The target is an RNA polymerase sigma factor 70 region 4 type 2 domain-containing protein from Alphaproteobacteria.

Target sequence: MTESNGEILAKLDLLVRLQALSMVARFESSKDKIVFLGRAGMSPKDIADLLQTSSNHVNVTLSKARKTGKAARENDEQAKG

Starting minibinder: SEEERRKFERLYEELSEDFEIIKELFNAAKKEKDPEEKAKQIKKLELVLKLVIFNIEYLIKRAPPDIAEKLRKLLEEARKELEKIRAAQ

A model of the two together, with the target as the first chain:
């Protein structure tokens, strides 16, 4: 039996989850949460686990957001001044 | 507003507490005798501290000035800790 201390990794996973949830609490849309966490360096698998969705959904969302994010950023800056 | 200030102050307190926990877990990881497990722990520590740093950088731009200053001090300490974690790899 590997005597790995899963407690430390479990605590670290909890901290990642708590930190990531705190970061995205300000966003209402799942898309914005996914995009923000992806930019912060979380893998799609970790994002999916955090937000209780599939890696496929996260990957699709990140792919769409890269294209739409350019347009949305431009529109938001123009619309809000 | 006073309500907005209170929200930022709570966010700062949570980040500060999380940072203290990260430092404790790093000390524990340094003592891990299984090299494979130690490497996993330190890699995960790097990830969580990078998230803390990213979050602090994001909040600094939006927090009231006095809270932003507290966040900047925490950010500098977190960056120093990140360098220690990277050096331990």
């Amino acid at each position: 039996m590997t005597e790995s201390n899963g407690e430390i990794l479990a605590k670290l996973d909890l901290l990642v989850r708590l930190q990531a949830l705190s970061m995205v609490a300000r966003f209402e849309s799942s898309k914005d949460k996914i995009v923000f966490l992806g930019r912060a360096g979380m893998s799609p698998k970790d994002i999916a686990d955090l937000l209780q969705t599939s890696s496929n959904h996260v990957n699709v969302t990140l792919s769409k957001a890269r294209k739409t994010g350019k347009a949305a950023r431009e529109n938001d800056e123009q619309a809000k001044g | 507003s006073e309500e907005e200030r209170r929200k930022f102050e709570r966010l700062y307190e949570e980040l500060s507490e999380d940072f203290e926990i990260i430092k404790e877990l790093f000390n524990a990881a340094k003592k891990e005798k299984d090299p494979e497990e130690k490497a996993k722990q330190i890699k995960k520590l790097e990830l969580v501290l990078k998230l803390v740093i990213f979050n602090i950088e994001y909040l600094i731009k939006r927090a009231p000035p006095d809270i932003a200053e507290k966040l900047r001090k925490l950010l500098e300490e977190a960056r120093k800790e990140l360098e220690k974690i990277r050096a331990a790899q």

All structures and outcomes here come from a prediction model, and real binding may differ.

Q: In the starting design's second helix, V48 rests against target L15 and V16, and F54 against target M23, F36 and A40. What do V48->M and F54->W do together?

A: The variant is a far poorer predicted binder, and the model cannot place it reliably on the target. Larger side chains may crowd the interface, though either substitution could be responsible. The starting design remains the template, the best design so far, on which variants are built.

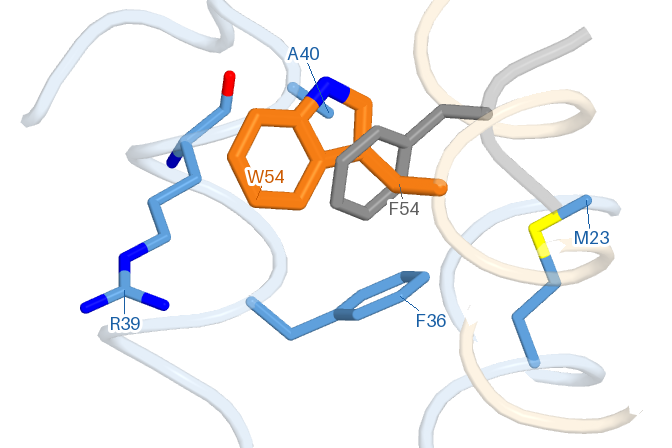
F54->W near target M23, F36, R39 and A40, with the old side chain gray, the new one orange and target residues blue. Only one of the repeated predictions is pictured each time, with dashes for its possible hydrogen bonds; some don't hold up in repeat predictions, and the text doesn't count them.

Q: Binder K44, in the second helix, touches target L12 and forms a salt bridge with target D13. How does K44->M fare?

A: It is less likely to bind, by the model, and is dropped. Methionine keeps the L12 contact and reaches target V16, but cannot pair with an acid. The salt bridge is probably worth more than the added hydrophobic contact.

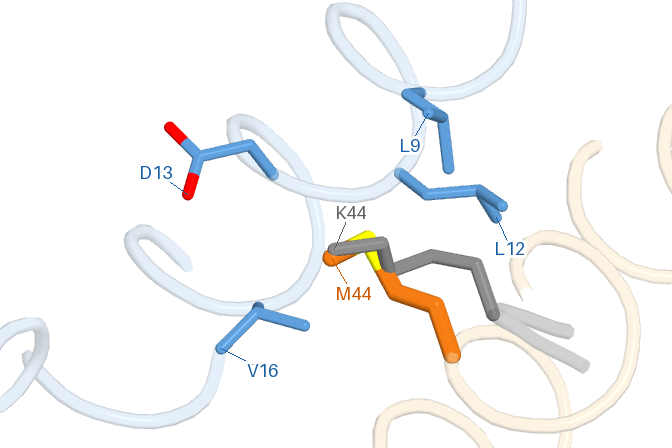
K44->M with target L9, L12, D13 and V16.

Q: I22, in the binder's first helix, only grazes target L15. What happens with I22->V?

A: The result is a poorer predicted binder, so isoleucine stays. Valine makes no lasting target contact, and binder Y58 loses target F36. Isoleucine's shape may help support the interface, but these small shifts do not clearly explain the decline.

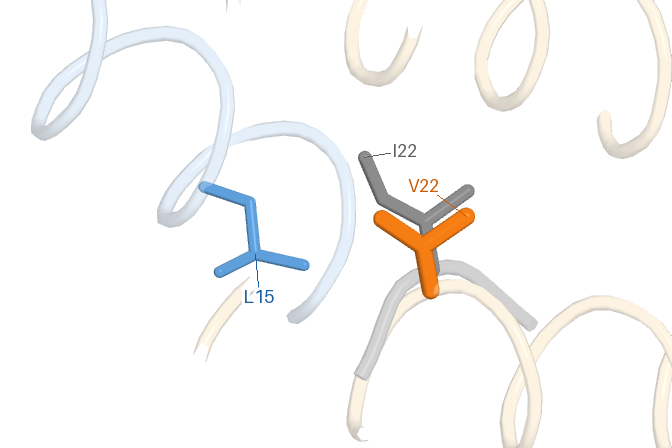
I22->V beside target L15.

Q: Binder F54 lies against target M23, F36 and A40. What comes of F54->Y on its own?

A: By the model, this variant is more likely to bind, and it becomes the template. Tyrosine keeps F36 and A40 but leaves M23. Elsewhere, binder A28 meets target I8 and binder L47 meets target loop residues G41 and M42, while binder Y58 loses F36. The hydroxyl may suit a partly exposed site and favor a slightly different seating.

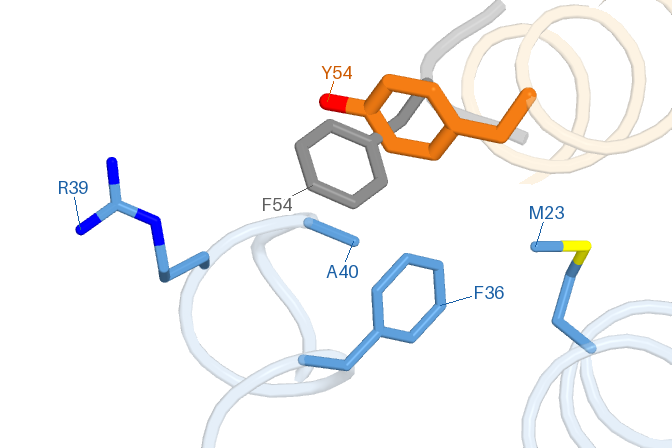
F54->Y with target M23, F36, R39 and A40.

Q: Binder L45, in the second helix, contacts target L12. What is the effect of L45->N?

A: Predicted binding is about the same, and the template keeps leucine. Asparagine still touches L12, which suggests that this position does not need a strongly hydrophobic side chain.

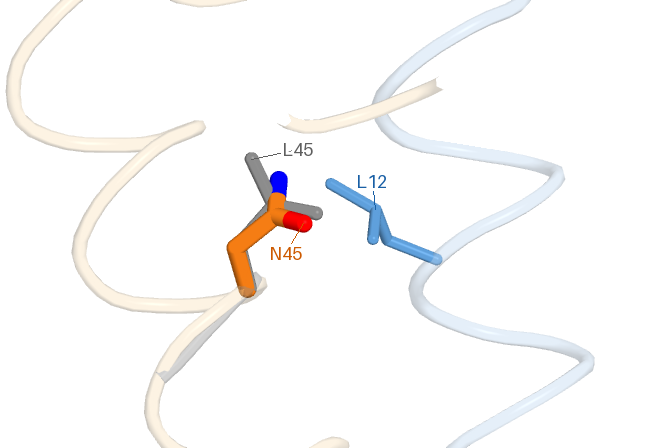
L45->N beside target L12.

Q: In the first helix, binder D18 hydrogen-bonds to target Q19, L25 lies on target K11 and L12, and K31 has no regular partner. Binder Y54 touches target F36 and A40. What follows from D18->Q, L25->W, K31->L and Y54->F?

A: This combination is far less likely to bind, by the model, and is discarded. No dependable complex emerges. Returning to phenylalanine undoes an earlier gain, and the altered Q19 partner or the bulky tryptophan may add to the cost.

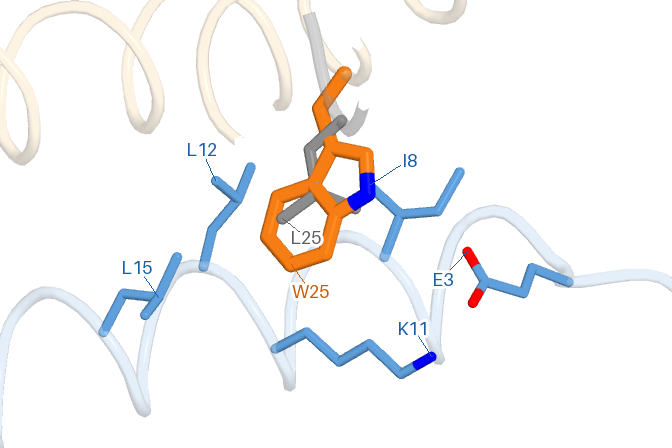
L25->W with target E3, I8, K11, L12 and L15.

Q: Binder Y58, in the second helix, leans on R26 in a target loop. How does Y58->R do?

A: It makes a far poorer predicted binder, and tyrosine is retained. The arginine touches target F27 but puts its positive charge near that of R26. Repulsion is the likely cause, along with the loss of a ring for R26 to lie against.

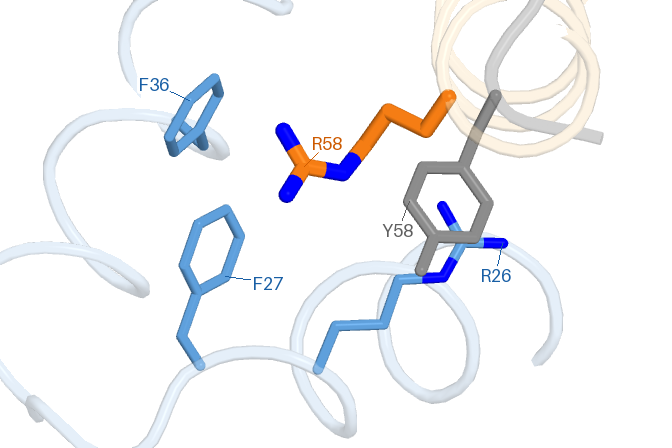
Y58->R with target R26, F27 and F36.

Q: Binder L25 contacts target K11 and L12, and E32, in the binder's loop, brushes target T2 and N5. Binder L47 covers target V16, A40, G41 and M42, while Y58 meets target R26. What about L25->F, E32->L, L47->M and Y58->W?

A: By the model, the variant is far less likely to bind, so the template stands. F25 keeps its partners, L32 just reaches N5, and W58 adds target F27. M47 holds only M42, and binder A28 loses target I8. The thinner packing may matter, but no single substitution can be blamed.

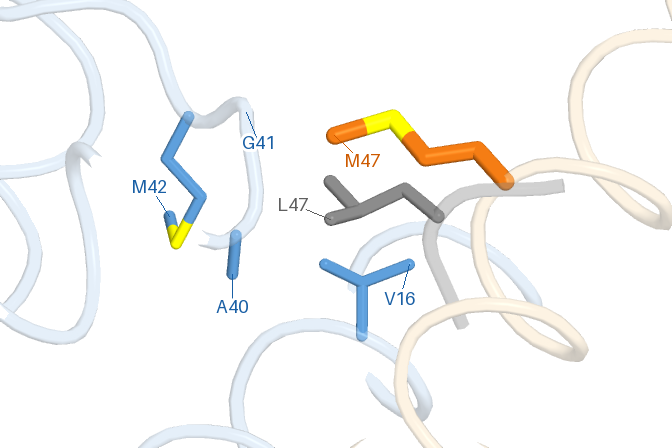
L47->M with target V16, A40, G41 and M42.

Q: Binder L45 touches target L12, and binder Y58 touches target R26. What does pairing L45->F with Y58->W give?

A: A better predicted binder, which becomes the template. F45 stays on L12, while W58 spans target M23 and R26. Binder A29 takes over target I8 from A28 and Q41. The broad indole ring plausibly suits both methionine and arginine, although the credit belongs to the pair. The same tryptophan appears in the preceding variant, so a poor combination need not condemn each of its parts.

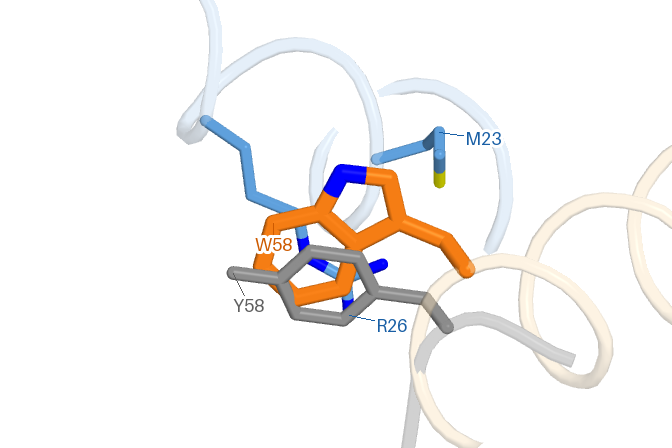
Y58->W with target M23 and R26.

Q: Binder V48 sits on target L15 and V16, and binder W58 on target M23 and R26. How do V48->A and W58->R turn out?

A: The variant is a far poorer predicted binder, with no trustworthy placement, and neither substitution is kept. Arginine at 58 probably repels R26 again, and alanine may leave a gap in the hydrophobic packing.

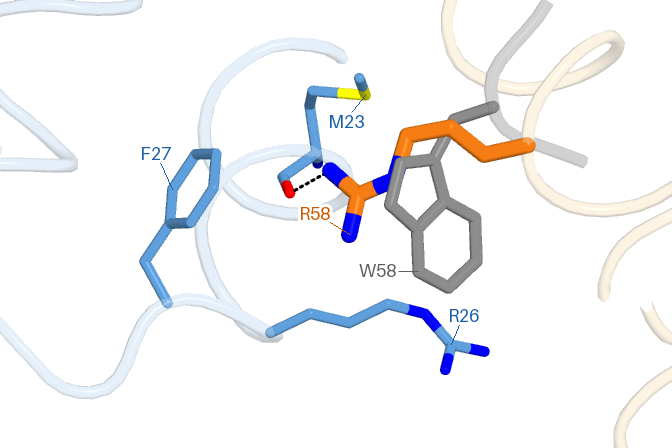
W58->R with target M23, R26 and F27.

Q: The binder's own L15, in its first helix, lightly touches target Q19, and binder E32 lightly touches target N5. What results from L15->R and E32->F?

A: The model rates this variant less likely to bind, and it is set aside. R15 skims target Q19, S22 and M23, while F32 settles against target E3, S4, N5 and I8. However, binder D18 loses target L15, and binder N55 loses its hydrogen bond to target R26. New contacts at the edge may not repay these losses.

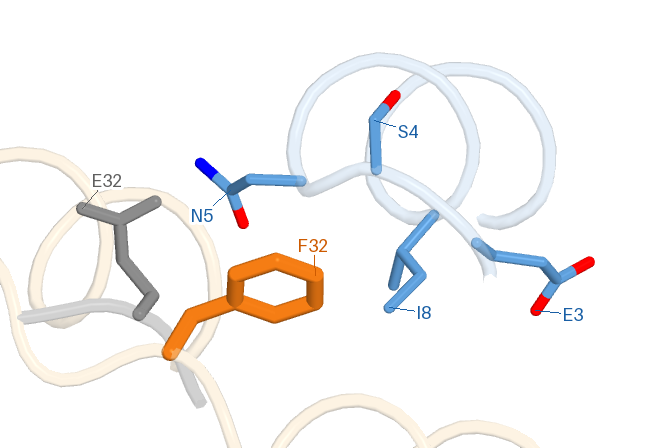
E32->F with target E3, S4, N5 and I8.

Q: Binder K31 and E32 graze target T2 and N5, respectively. Binder L51 nestles among target V16, Q19, F36 and A40, and N55 touches target M23 while hydrogen-bonding to Q19 and R26. What happens with K31->L, E32->A, L51->K and N55->I?

A: The variant is far less likely to bind, by the model, which finds no convincing arrangement for the two chains. The template is unchanged. Lysine would bring a charge into a largely hydrophobic patch, and isoleucine cannot make asparagine's side-chain hydrogen bonds. Both are plausible causes, though neither is tested alone.

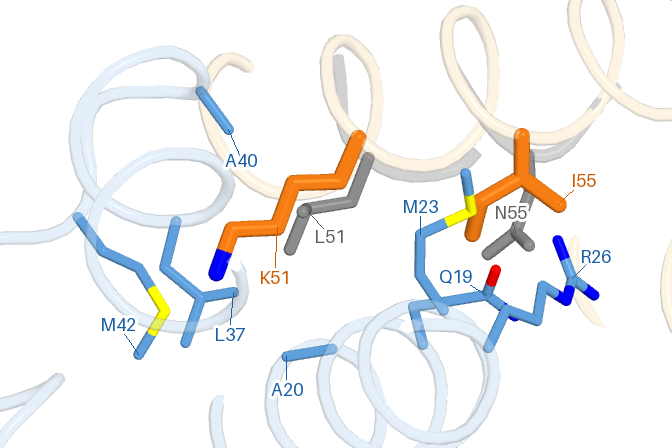
N55->I and L51->K, laid onto the template's pose, with target Q19, A20, M23, R26, L37, A40 and M42.

Q: L11, in the binder's first helix, sits at the fringe of target R26. What does L11->E do?

A: This is a better predicted binder and is adopted as the template. Glutamate forms a salt bridge with R26. The gain probably comes from replacing a marginal hydrophobic contact with a complementary charge.

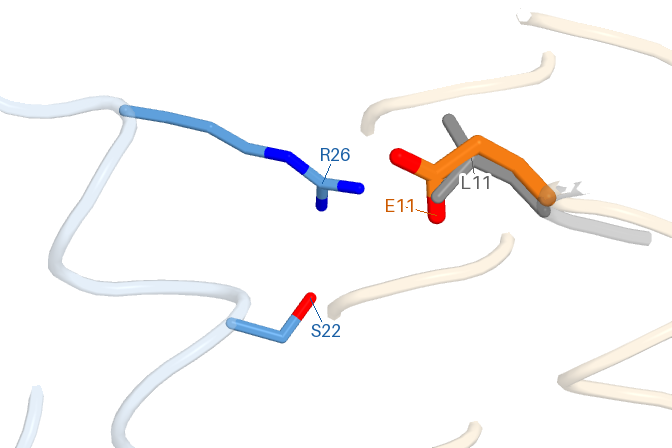
L11->E with target S22 and R26.

Q: Binder L51 contacts target V16, Q19, A20, F36 and A40. How does L51->W compare?

A: It is less likely to bind, by the model, so leucine stays. Tryptophan reaches target M23 and L37 but gives up V16, and binder L47 loses target A40 and M42. The ring may be too bulky for the helix to sit well, despite its wider reach.

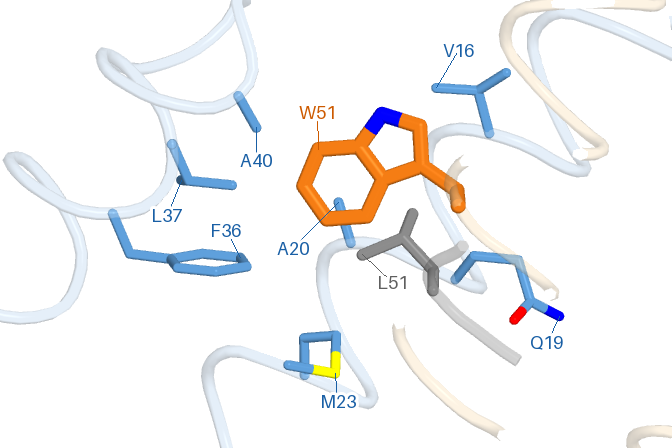
L51->W with target V16, Q19, A20, M23, F36, L37 and A40.

Q: Binder E32 brushes target N5, while Q41, in the second helix, hydrogen-bonds to N5 and touches target L9. Binder F45 rests on target L12, and V52 on target Q19. What comes of E32->T, Q41->M, F45->L and V52->N?

A: Together they are more likely to bind, by the model, and all enter the template. M41 lies across target N5, I8, L9 and L12, and N52 hydrogen-bonds to Q19. L45 keeps L12, T32 only skims N5 and I8, and binder I22 now packs against target L15. Methionine seems suited to the hydrophobic helix face and asparagine to the polar Q19, but their separate contributions are unknown.

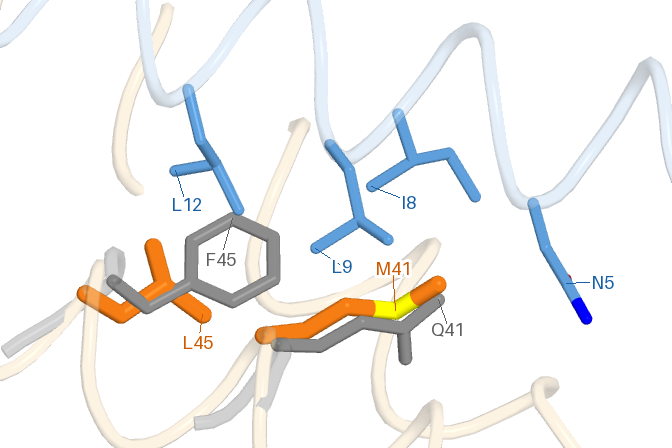
Q41->M and F45->L with target N5, I8, L9 and L12.

Q: Binder L25 touches target K11 and L12, and binder M41 spans target N5, I8, L9 and L12. What is the outcome of L25->Y with M41->Q?

A: A poorer predicted binder, which is not carried forward. Y25 adds I8. Q41 touches I8 and hydrogen-bonds to the backbone of N5, but leaves L9 and L12, and binder I22 loses target L15. This fits a preference for hydrophobic coverage at 41, although the tyrosine may also be at fault.

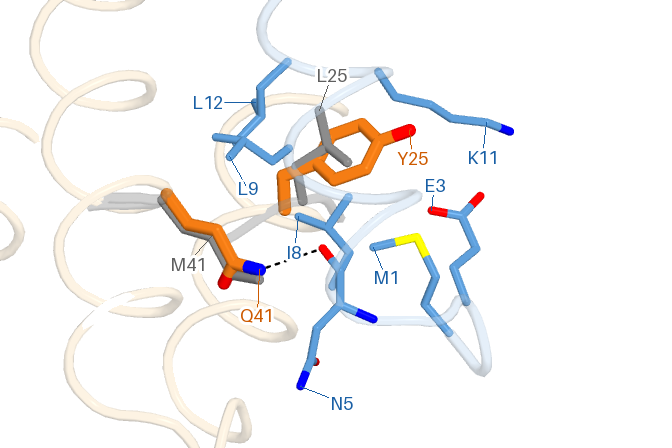
M41->Q and L25->Y with target M1, E3, N5, I8, L9, K11 and L12.

Q: Binder I22 packs against target L15, and binder L47 against target V16, A40, G41 and M42. How do I22->L and L47->Y fare?

A: By the model, the pair is less likely to bind, and the template holds. L22 falls away from the target, as valine does at this position. Y47 keeps V16 and M42 and hydrogen-bonds to target D46, but leaves A40 and G41. A poorer fit at either site could outweigh the new bond.

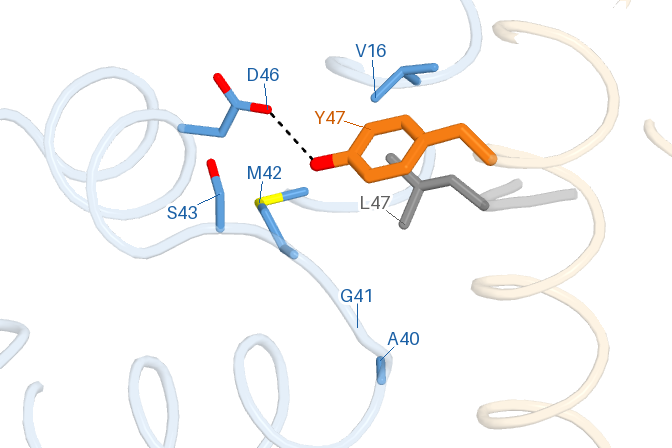
L47->Y with target V16, A40, G41, M42, S43 and D46.

Q: Binder E57, in the second helix, barely reaches target R39. What does E57->R change?

A: The variant is about as likely to bind, by the model, and the template keeps glutamate. R57 has no stable target contact, which may be why the charge reversal is tolerated. Binder L47 loses target A40, G41 and M42, while binder L51, N55 and W58 gain target M42, F36 and F27, respectively. These shifts may offset one another.

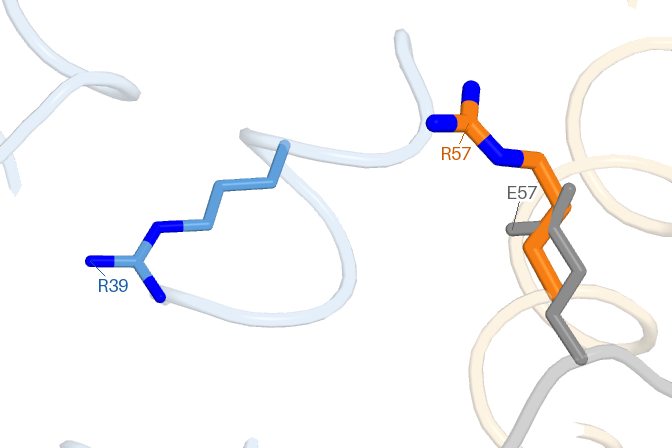
E57->R near target R39.

The best design overall is this template, which carries L11->E, E32->T, Q41->M, V52->N, F54->Y and Y58->W. It is a far better predicted binder than the starting design, and its interface is modelled with confidence.

Final sequence: SEEERRKFEREYEELSEDFEIIKELFNAAKKTKDPEEKAKMIKKLELVLKLNIYNIEWLIKRAPPDIAEKLRKLLEEARKELEKIRAAQ

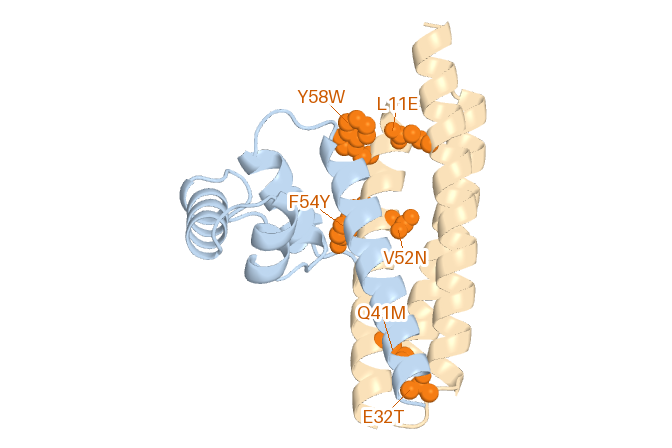
The final complex, with the target pale blue, the binder pale orange and side chains that differ from the start as orange spheres.

For this target, the predictions favor moderately sized hydrophobic side chains along the helix face bearing target I8, L9, L12, L15 and V16, supplied by binder I22, L25, M41 and V48. Binder position 45 is more forgiving. Around target M23, F36, A40 and M42, they favor binder L47 and L51, with tyrosine at 54.

The favored polar partners are binder K44 for target D13, and binder D18 and N52 for target Q19. Target R26 is best served by a hydrogen bond from binder N55, an aromatic ring at 58 and an acid at 11, though that salt bridge is not among the final model's main contacts.

The predictions argue against arginine at binder position 58, losing the charge at 44, shortening I22 and putting tryptophan at 51. Aromatics at 25 and replacements at 47 or 48 also fare poorly, but are seen only alongside other substitutions. Throughout, matching shape and charge appears to count for more than touching additional target residues.